# Designing a minibinder against mRNA interferase

Target, mRNA interferase: MVKKEVQRFEIWLVQLDPTQGSEIKKTRPCVVVSPDEMAALKTAIVAPMTSKGFSYPTRVQYTFQGKKGLILLDQLRAVDKSRLIQKLGVISQNSQIKITNCLQELFAY

Starting binder: MVKISKKERKELRKEFEKMVKEFREDAKKVGVKFTEKMAKMIAATVLVAQLAKGLKPKDLEAFKKELEELMKELGVIN

The two are predicted to dock like this:
């Protein structure tokens, strides 16, 4: 079986496990935010994407394939790469910069 | 809202240590460099993101202060 290559800032359809007590979520678009140092690991860090929800400082607005929504950086998930079902594309550079800035803001102490 | 209880800190430490261990074991299995420092930084990123769920702009400064105390306890920063 050929191993998937997963790169940072790619958008994938991901089977999100509704961990005990969570909403039932089968699949959802997510952006990969894990750094390149994790490229060989079986785990990737992803941020869910949604068309609904409140705009908070930890959420980045995006437009992808003509649809608007939010990247939920306050709901990062560590998932096994086997849960990444299908690559949908790559987010824009503007969104990549916003994601990086947001993550740095949380850790800039 | 931004205050982290003693119970929450205990659970966060368990989750943090589990993630660090899993990342390092994964790296060892595939034979790649992945330092303890890198594992801790990535695990902390995931935890901080989860703690920031629904964080409003007005609470950002208090959150950062509470977070700094937590990260010192976890050994991520001095």
């Amino acid at each position: 079986m050929v191993k998937k290559e997963v790169q940072r800032f790619e958008i994938w359809l991901v089977q999100l496990d509704p961990t005990q007590g969570s909403e039932i979520k089968k699949t959802r678009p997510c952006v990969v935010v894990s750094p390149d140092e994790m490229a060989a690991l079986k785990t990737a860090i992803v941020a869910p994407m949604t068309s609904k929800g409140f705009s908070y400082p930890t959420r980045v607005q995006y437009t992808f394939q003509g649809k608007k929504g939010l990247i939920l950086l306050d709901q990062l998930r560590a998932v096994d790469k086997s849960r990444l079902i299908q690559k949908l594309g790559v987010i824009s550079q503007n969104s990549q910069i916003k994601i990086t800035n947001c993550l740095q803001e949380l850790f800039a102490y | 809202m931004v205050k982290i209880s003693k119970k929450e800190r205990k659970e966060l430490r368990k989750e943090f240590e589990k993630m660090v261990k899993e990342f390092r074991e994964d790296a060892k299995k595939v034979g790649v460099k992945f330092t303890e420092k890198m594992a801790k930084m990535i695990a902390a990123t995931v935890l901080v993101a989860q703690l920031a769920k629904g964080l409003k702009p007005k609470d950002l400064e208090a959150f950062k202060k509470e977070l700094e105390e937590l990260m010192k306890e976890l050994g991520v920063i001095n």

All structures and outcomes described here were computed from models of the binding interface, and none was measured.

## Helix 2 of the binder

The first mutant, A49F in helix 2, was predicted to boost binding. Alanine had reached only target L76, whereas the phenylalanine ring settled among target T58, L73, L76, C102, L103 and L106. It probably filled a largely hydrophobic pocket that a methyl group had left open. Elsewhere, binder A44 met target F107, binder F63 met target L106, and binder D26 gained a hydrogen bond to the backbone of target T43. This mutant became the running best.

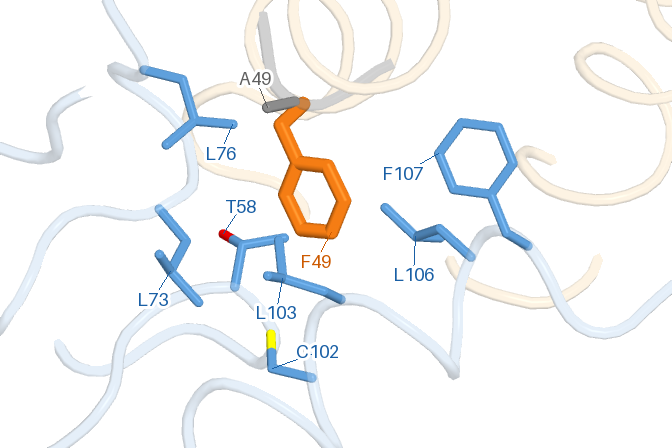
A49F among target T58, L73, L76, C102, L103, L106 and F107, with the old side chain in gray, the new one in orange and target residues in blue. These views use one predicted model apiece and draw its polar contacts as dashes; the description keeps to bonds found in a majority of the models.

Combining F49V, Q50R and K64N made the modelled interaction much weaker, and the changes were dropped. In the running best, binder F49 had occupied the pocket, binder Q50 had hydrogen-bonded to the backbone of target L76, and binder K64 had formed a salt bridge with target E105. The mutant could not be placed reliably on the target, so its contacts were unknown and the loss could not be assigned to any one change.

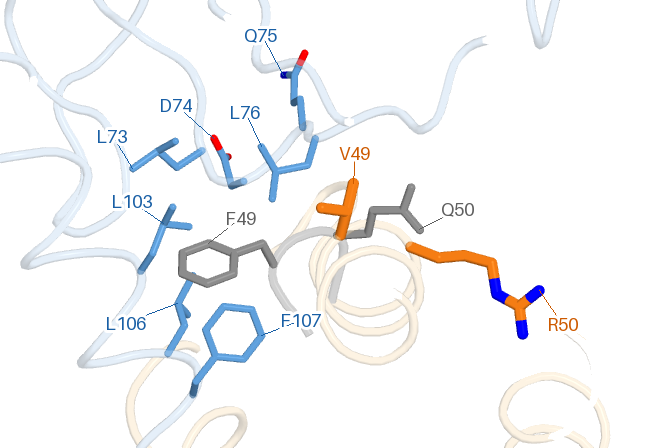
F49V and Q50R, shown with target L73, D74, Q75, L76, L103, L106 and F107.

Q50N left predicted binding about where it was. The shorter amide kept the hydrogen bond to the backbone of target L76 and also rested against target Q75, while binder L67 lost touch with target L106. Either amide apparently served this backbone group. The running best kept Q50.

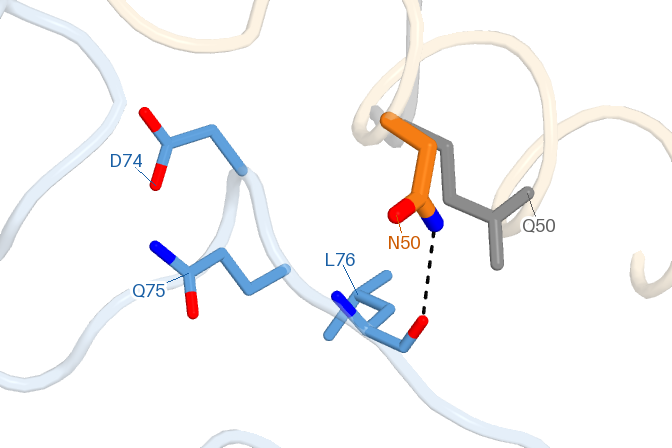
Q50N beside target D74, Q75 and L76.

## Helices 1 and 3 of the binder

In helix 3, E68W came out roughly level with the running best in the prediction and was not kept. The glutamate had lacked a consistent partner, and the tryptophan lay against target Y109, as did binder K64. Losses elsewhere may have offset this gain, among them the contact of binder A44 with target F107 and the hydrogen bond from binder D26 to target T43.

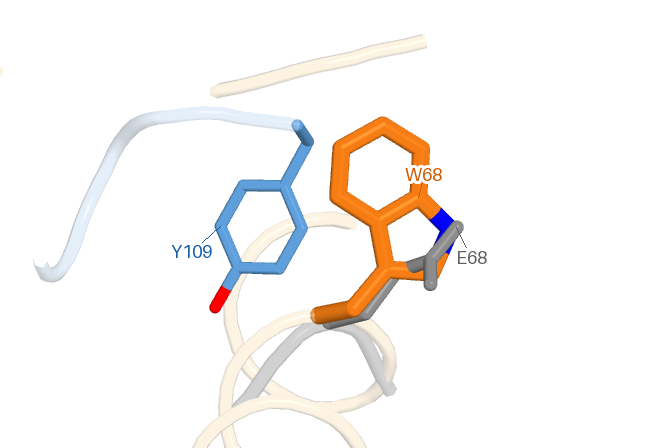
E68W with target Y109.

F23I, in helix 1, was predicted to diminish binding sharply. The phenylalanine had rested on target M38 and T43, and with isoleucine there was no dependable model of the complex. A shorter, branched side chain probably could not cover the surface that the flat ring had reached. F23 stayed in the running best.

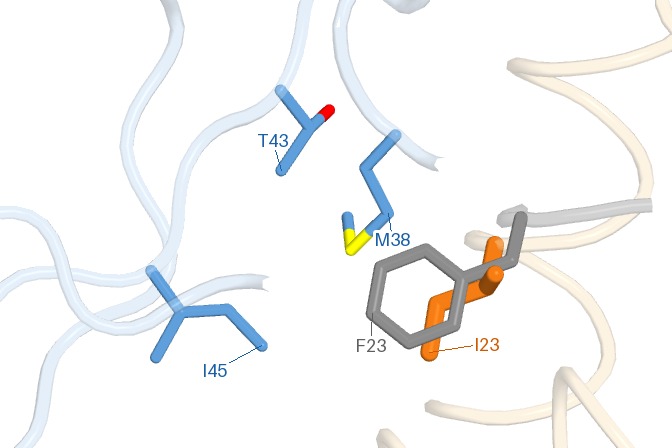
F23I near target M38, T43 and I45.

With E68R, the modelled interaction was essentially unchanged. Like the glutamate, the arginine found no lasting partner on the target. Binder K64 lost its salt bridge with target E105, and binder L67 its contact with target L106, which suggested that neither was decisive in this design. The running best remained the A49F mutant.

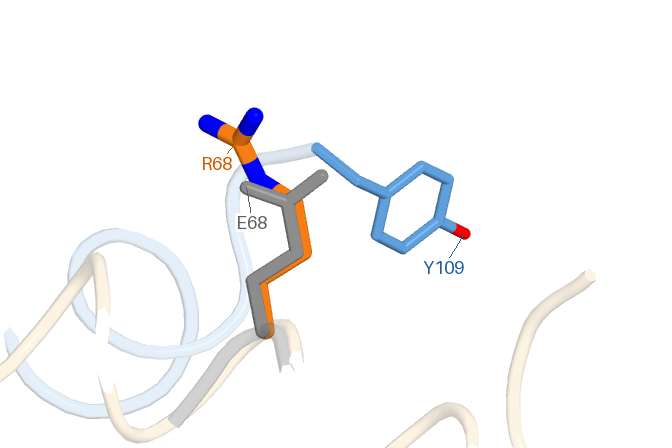
E68R with target Y109.

## Binder position 49 and its surroundings

The mutant carrying T45S, F49L and L55E came out far behind in the prediction and was set aside. Leucine at position 49 held none of the ring's contacts. Binder T45 had leaned on target F107, but serine only grazed target I45 and L76, and glutamate at position 55 lost the leucine's faint contact with target Y56 and P57. The binder also shifted, taking its F34 away from target E37 and L41 and its I42 away from target P35. The emptied pocket was a plausible cause, although the three changes were not separated.

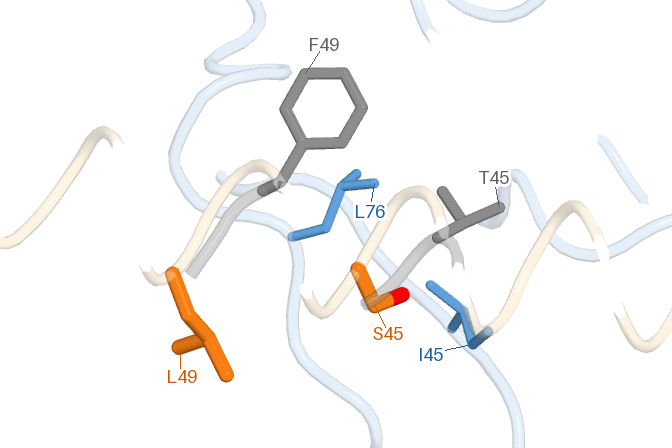
F49L and T45S with target I45 and L76, the old binder superimposed on the new pose.

F49K alone greatly weakened the modelled interaction, so phenylalanine was retained. No trustworthy placement of the binder emerged. The ring had been surrounded mostly by target leucines, and lysine would have brought a charge into that nonpolar setting, probably at a high cost in lost hydration.

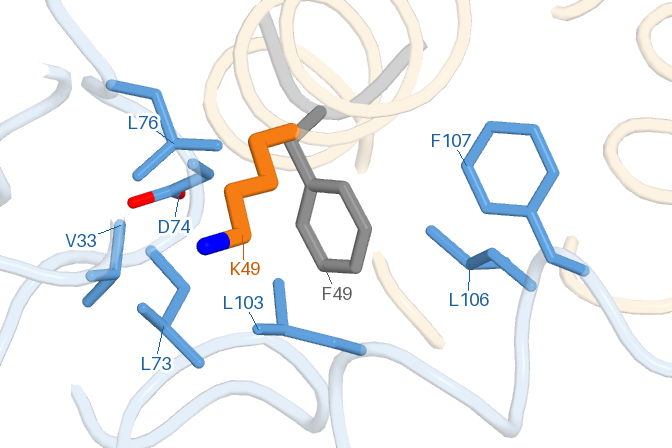
F49K overlaid on the earlier design's pose, with target V33, L73, D74, L76, L103, L106 and F107.

Together, A27V, F49V and L67E were predicted to diminish binding severely, and none was carried forward. Position 27 brushed target L41 both before and after. Valine at position 49 only skimmed target L73, D74, L106 and F107, while glutamate at position 67 traded the leucine's contact with target L106 for F107 and Y109. Binder K64 and I77 gained contacts at the target's C-terminus, but binder A44 and V48 lost theirs with target F107 and L106. The gains at the edge apparently could not make up for looser packing at the centre.

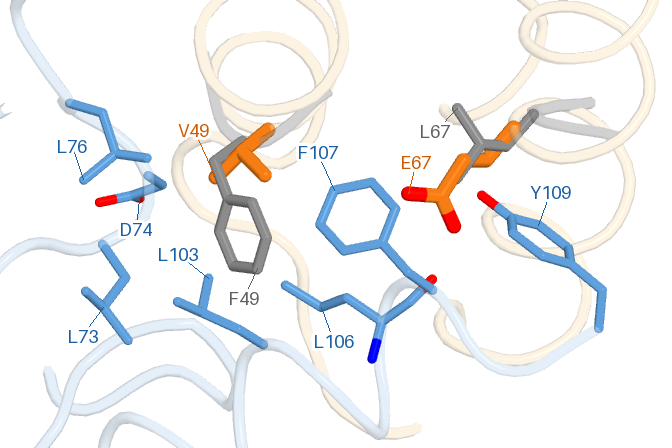
F49V and L67E with target L73, D74, L76, L103, L106, F107 and Y109.

The single change F49N fell far behind the running best in the prediction and was discarded. The model gave no reliable arrangement of the two chains. Asparagine is uncharged, so charge could not be the whole explanation at this position. Taken with the earlier mutants, the result suggested that the pocket called for a side chain both large and nonpolar.

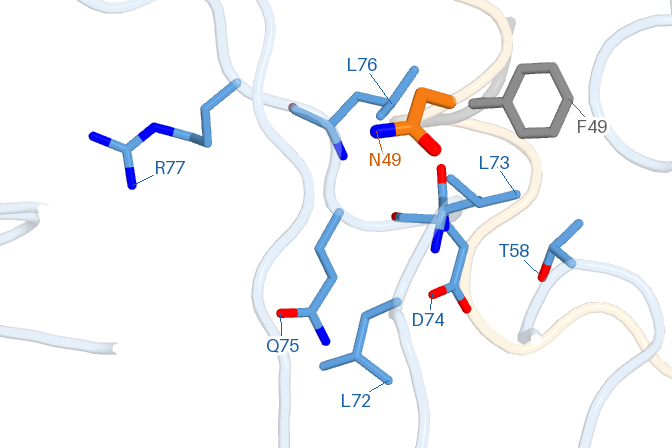
F49N overlaid on the earlier design's pose, with target T58 and L72 through R77.

## Around the binder's loop between helices 2 and 3

The next mutant combined K56G, P57R and E68R, and it came out ahead in the prediction. Arginine at binder position 57 kept the proline's contact with target P57 and added a salt bridge to target E105. Glycine at position 56 gave up most of the lysine's contact with target Y56, and binder R68 now lay along target Y109. Binder L60 also closed onto target P57 and L106, while binder F63 left that leucine. Since E68R alone had made little difference, the new salt bridge or the repacking of helix 3 may have mattered more, but no change could be credited individually. All three joined A49F in the running best.

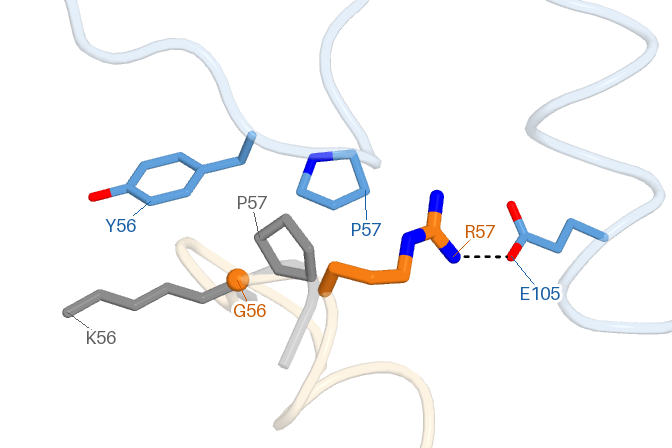
Binder changes P57R and K56G beside target Y56, P57 and E105.

The modelled interaction got weaker with T45Y, Q50S and L55M, which were not kept. Tyrosine at position 45 reached target L103 as well as F107, and methionine at position 55 stayed as marginal as the leucine had been. Serine at position 50 lost the hydrogen bond to the backbone of target L76 and merely brushed target D74. Binder F49 gained target F107, while binder V48 lost target L106. The missing hydrogen bond or crowding by the tyrosine could each have contributed.

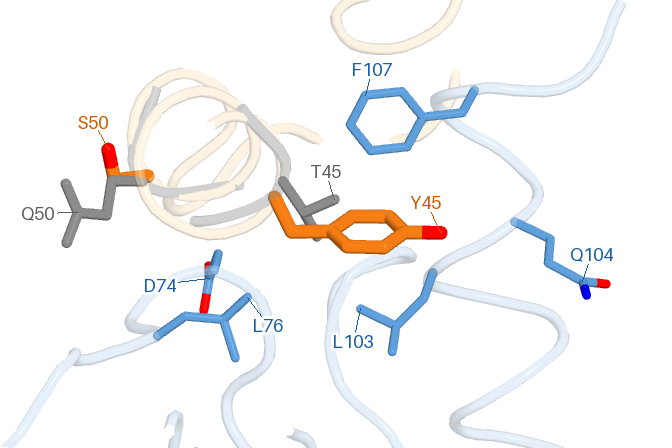
T45Y and Q50S with target D74, L76, L103, Q104 and F107.

## Across the binder's contact face

F23W was predicted to boost binding. Tryptophan preserved the phenylalanine's contacts with target M38 and T43, extended to target I45, and formed a hydrogen bond with T43. An indole offers a broader ring and an NH donor, which seemed to suit a nonpolar patch containing a threonine. This reading also fitted the large loss seen with the smaller, non-aromatic isoleucine. W23 was added to the running best.

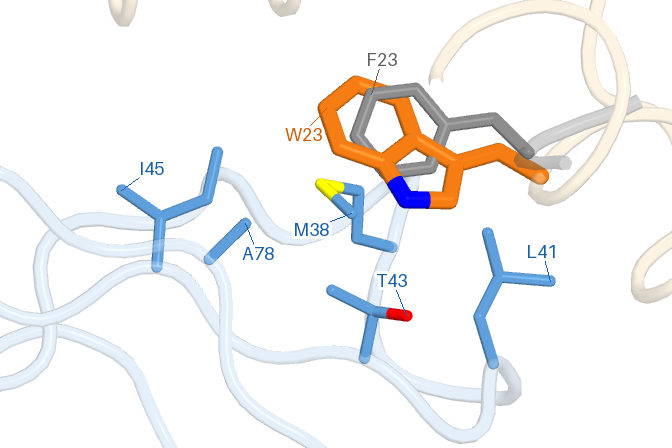
F23W among target M38, L41, T43, I45 and A78.

A mutant with A27S, F49P and L67F landed far behind in the prediction, leaving the running best as it was. Proline at position 49 made only glancing contact with target D74 and L76. Position 27 still just brushed target L41, and position 67 moved from target L106 to F107. The binder changed position, gaining contacts such as its M41 with target I45 but losing the hydrogen bond from its W23 to target T43. Proline removed the ring and, lacking a backbone NH, may also have distorted helix 2, though its share of the loss was not isolated.

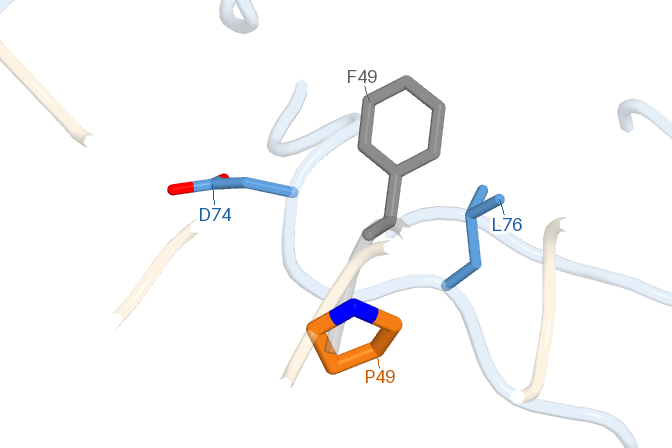
F49P with target D74 and L76, the old binder superimposed on the new pose.

Under R57G, the modelled interaction became weaker, so the arginine stayed. Glycine lost both the contact with target P57 and the salt bridge to target E105. Binder E61 no longer sat close to the like charge of target E105, but that relief was evidently not enough. This single change supported a contribution from the arginine, although glycine may also have loosened the start of helix 3.

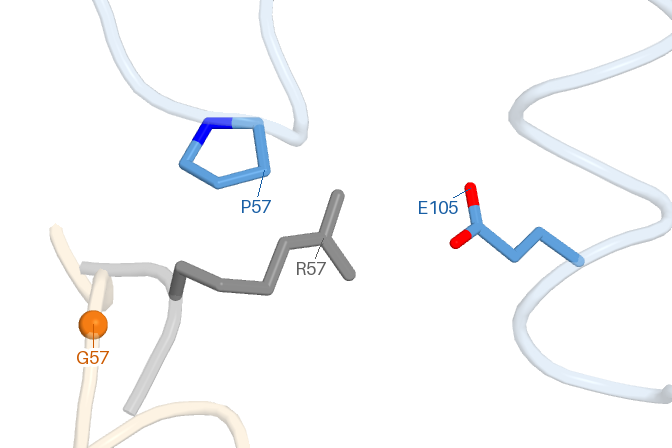
Binder change R57G with target P57 and E105.

V48A made no appreciable difference to predicted binding and was not adopted. Valine had pressed against target L106, whereas alanine only grazed target L106 and F107. Helix 3 appeared to compensate: binder F63 met target L106, binder L67 met target F107, and binder K64 hydrogen-bonded to the backbone of target E105.

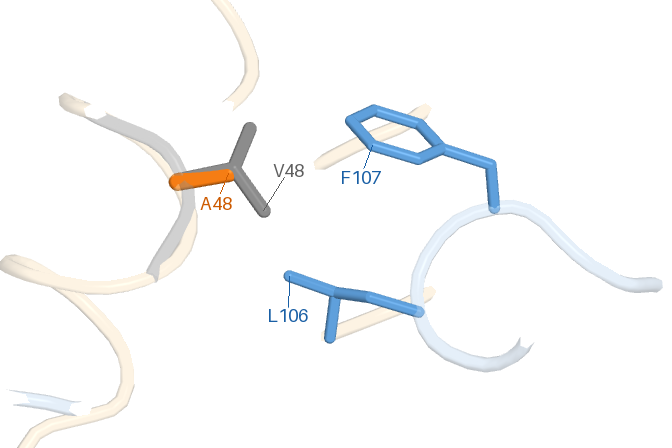
V48A beside target L106 and F107.

F34Y, in the loop after helix 1, was predicted to diminish binding and was not kept. Phenylalanine had touched target E37, M38 and L41, but tyrosine retained only L41. The added hydroxyl may have been hard to accommodate, tilting the ring away from its other partners.

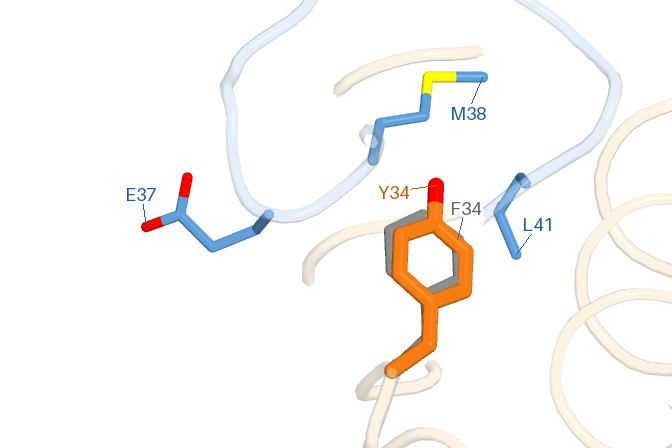
F34Y with target E37, M38 and L41.

## The interface as a whole

The best design overall carried F23W, A49F, K56G, P57R and E68R, and it came out far ahead of the starting binder in the prediction, with a confidently modelled interface.

Final binder: MVKISKKERKELRKEFEKMVKEWREDAKKVGVKFTEKMAKMIAATVLVFQLAKGLGRKDLEAFKKELRELMKELGVIN

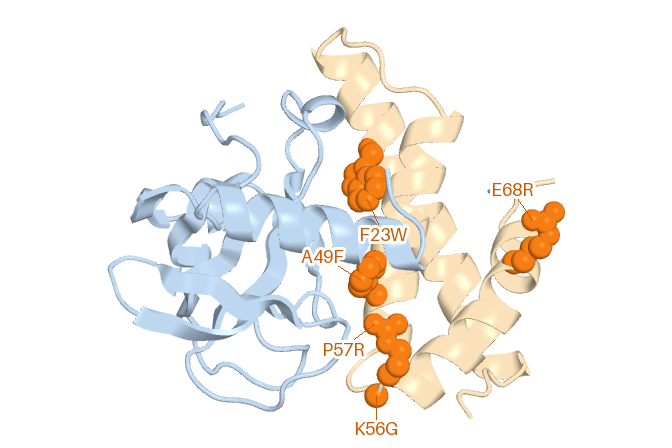
The whole final complex, with the target in pale blue, the binder in pale orange and the side chains that differ from the start as orange spheres.

Above all, the predictions favored a large nonpolar ring at binder position 49, where phenylalanine filled the pocket formed by target T58, L73, L76, C102, L103 and L106. They favored a second aromatic anchor at binder position 23, where tryptophan covered target M38 and I45 and hydrogen-bonded to target T43. Nearby, binder position 34 did better with phenylalanine than with tyrosine against target E37, M38 and L41.

Around these anchors, the models favored arginine at binder position 57, long enough to lie on target P57 and pair with target E105. At binder position 50, either glutamine or asparagine supplied the hydrogen bond to the backbone of target L76. Binder positions 48 and 68 were tolerant of the single changes tried, so a contact gained or lost there was a poor guide to the outcome.

The predictions argued against lysine or asparagine at binder position 49, isoleucine at 23, tyrosine at 34 and glycine at 57. Valine, leucine and proline at position 49 were tried only alongside other changes, but every such mutant came out far behind, and new contacts elsewhere never restored predicted binding once that ring was gone.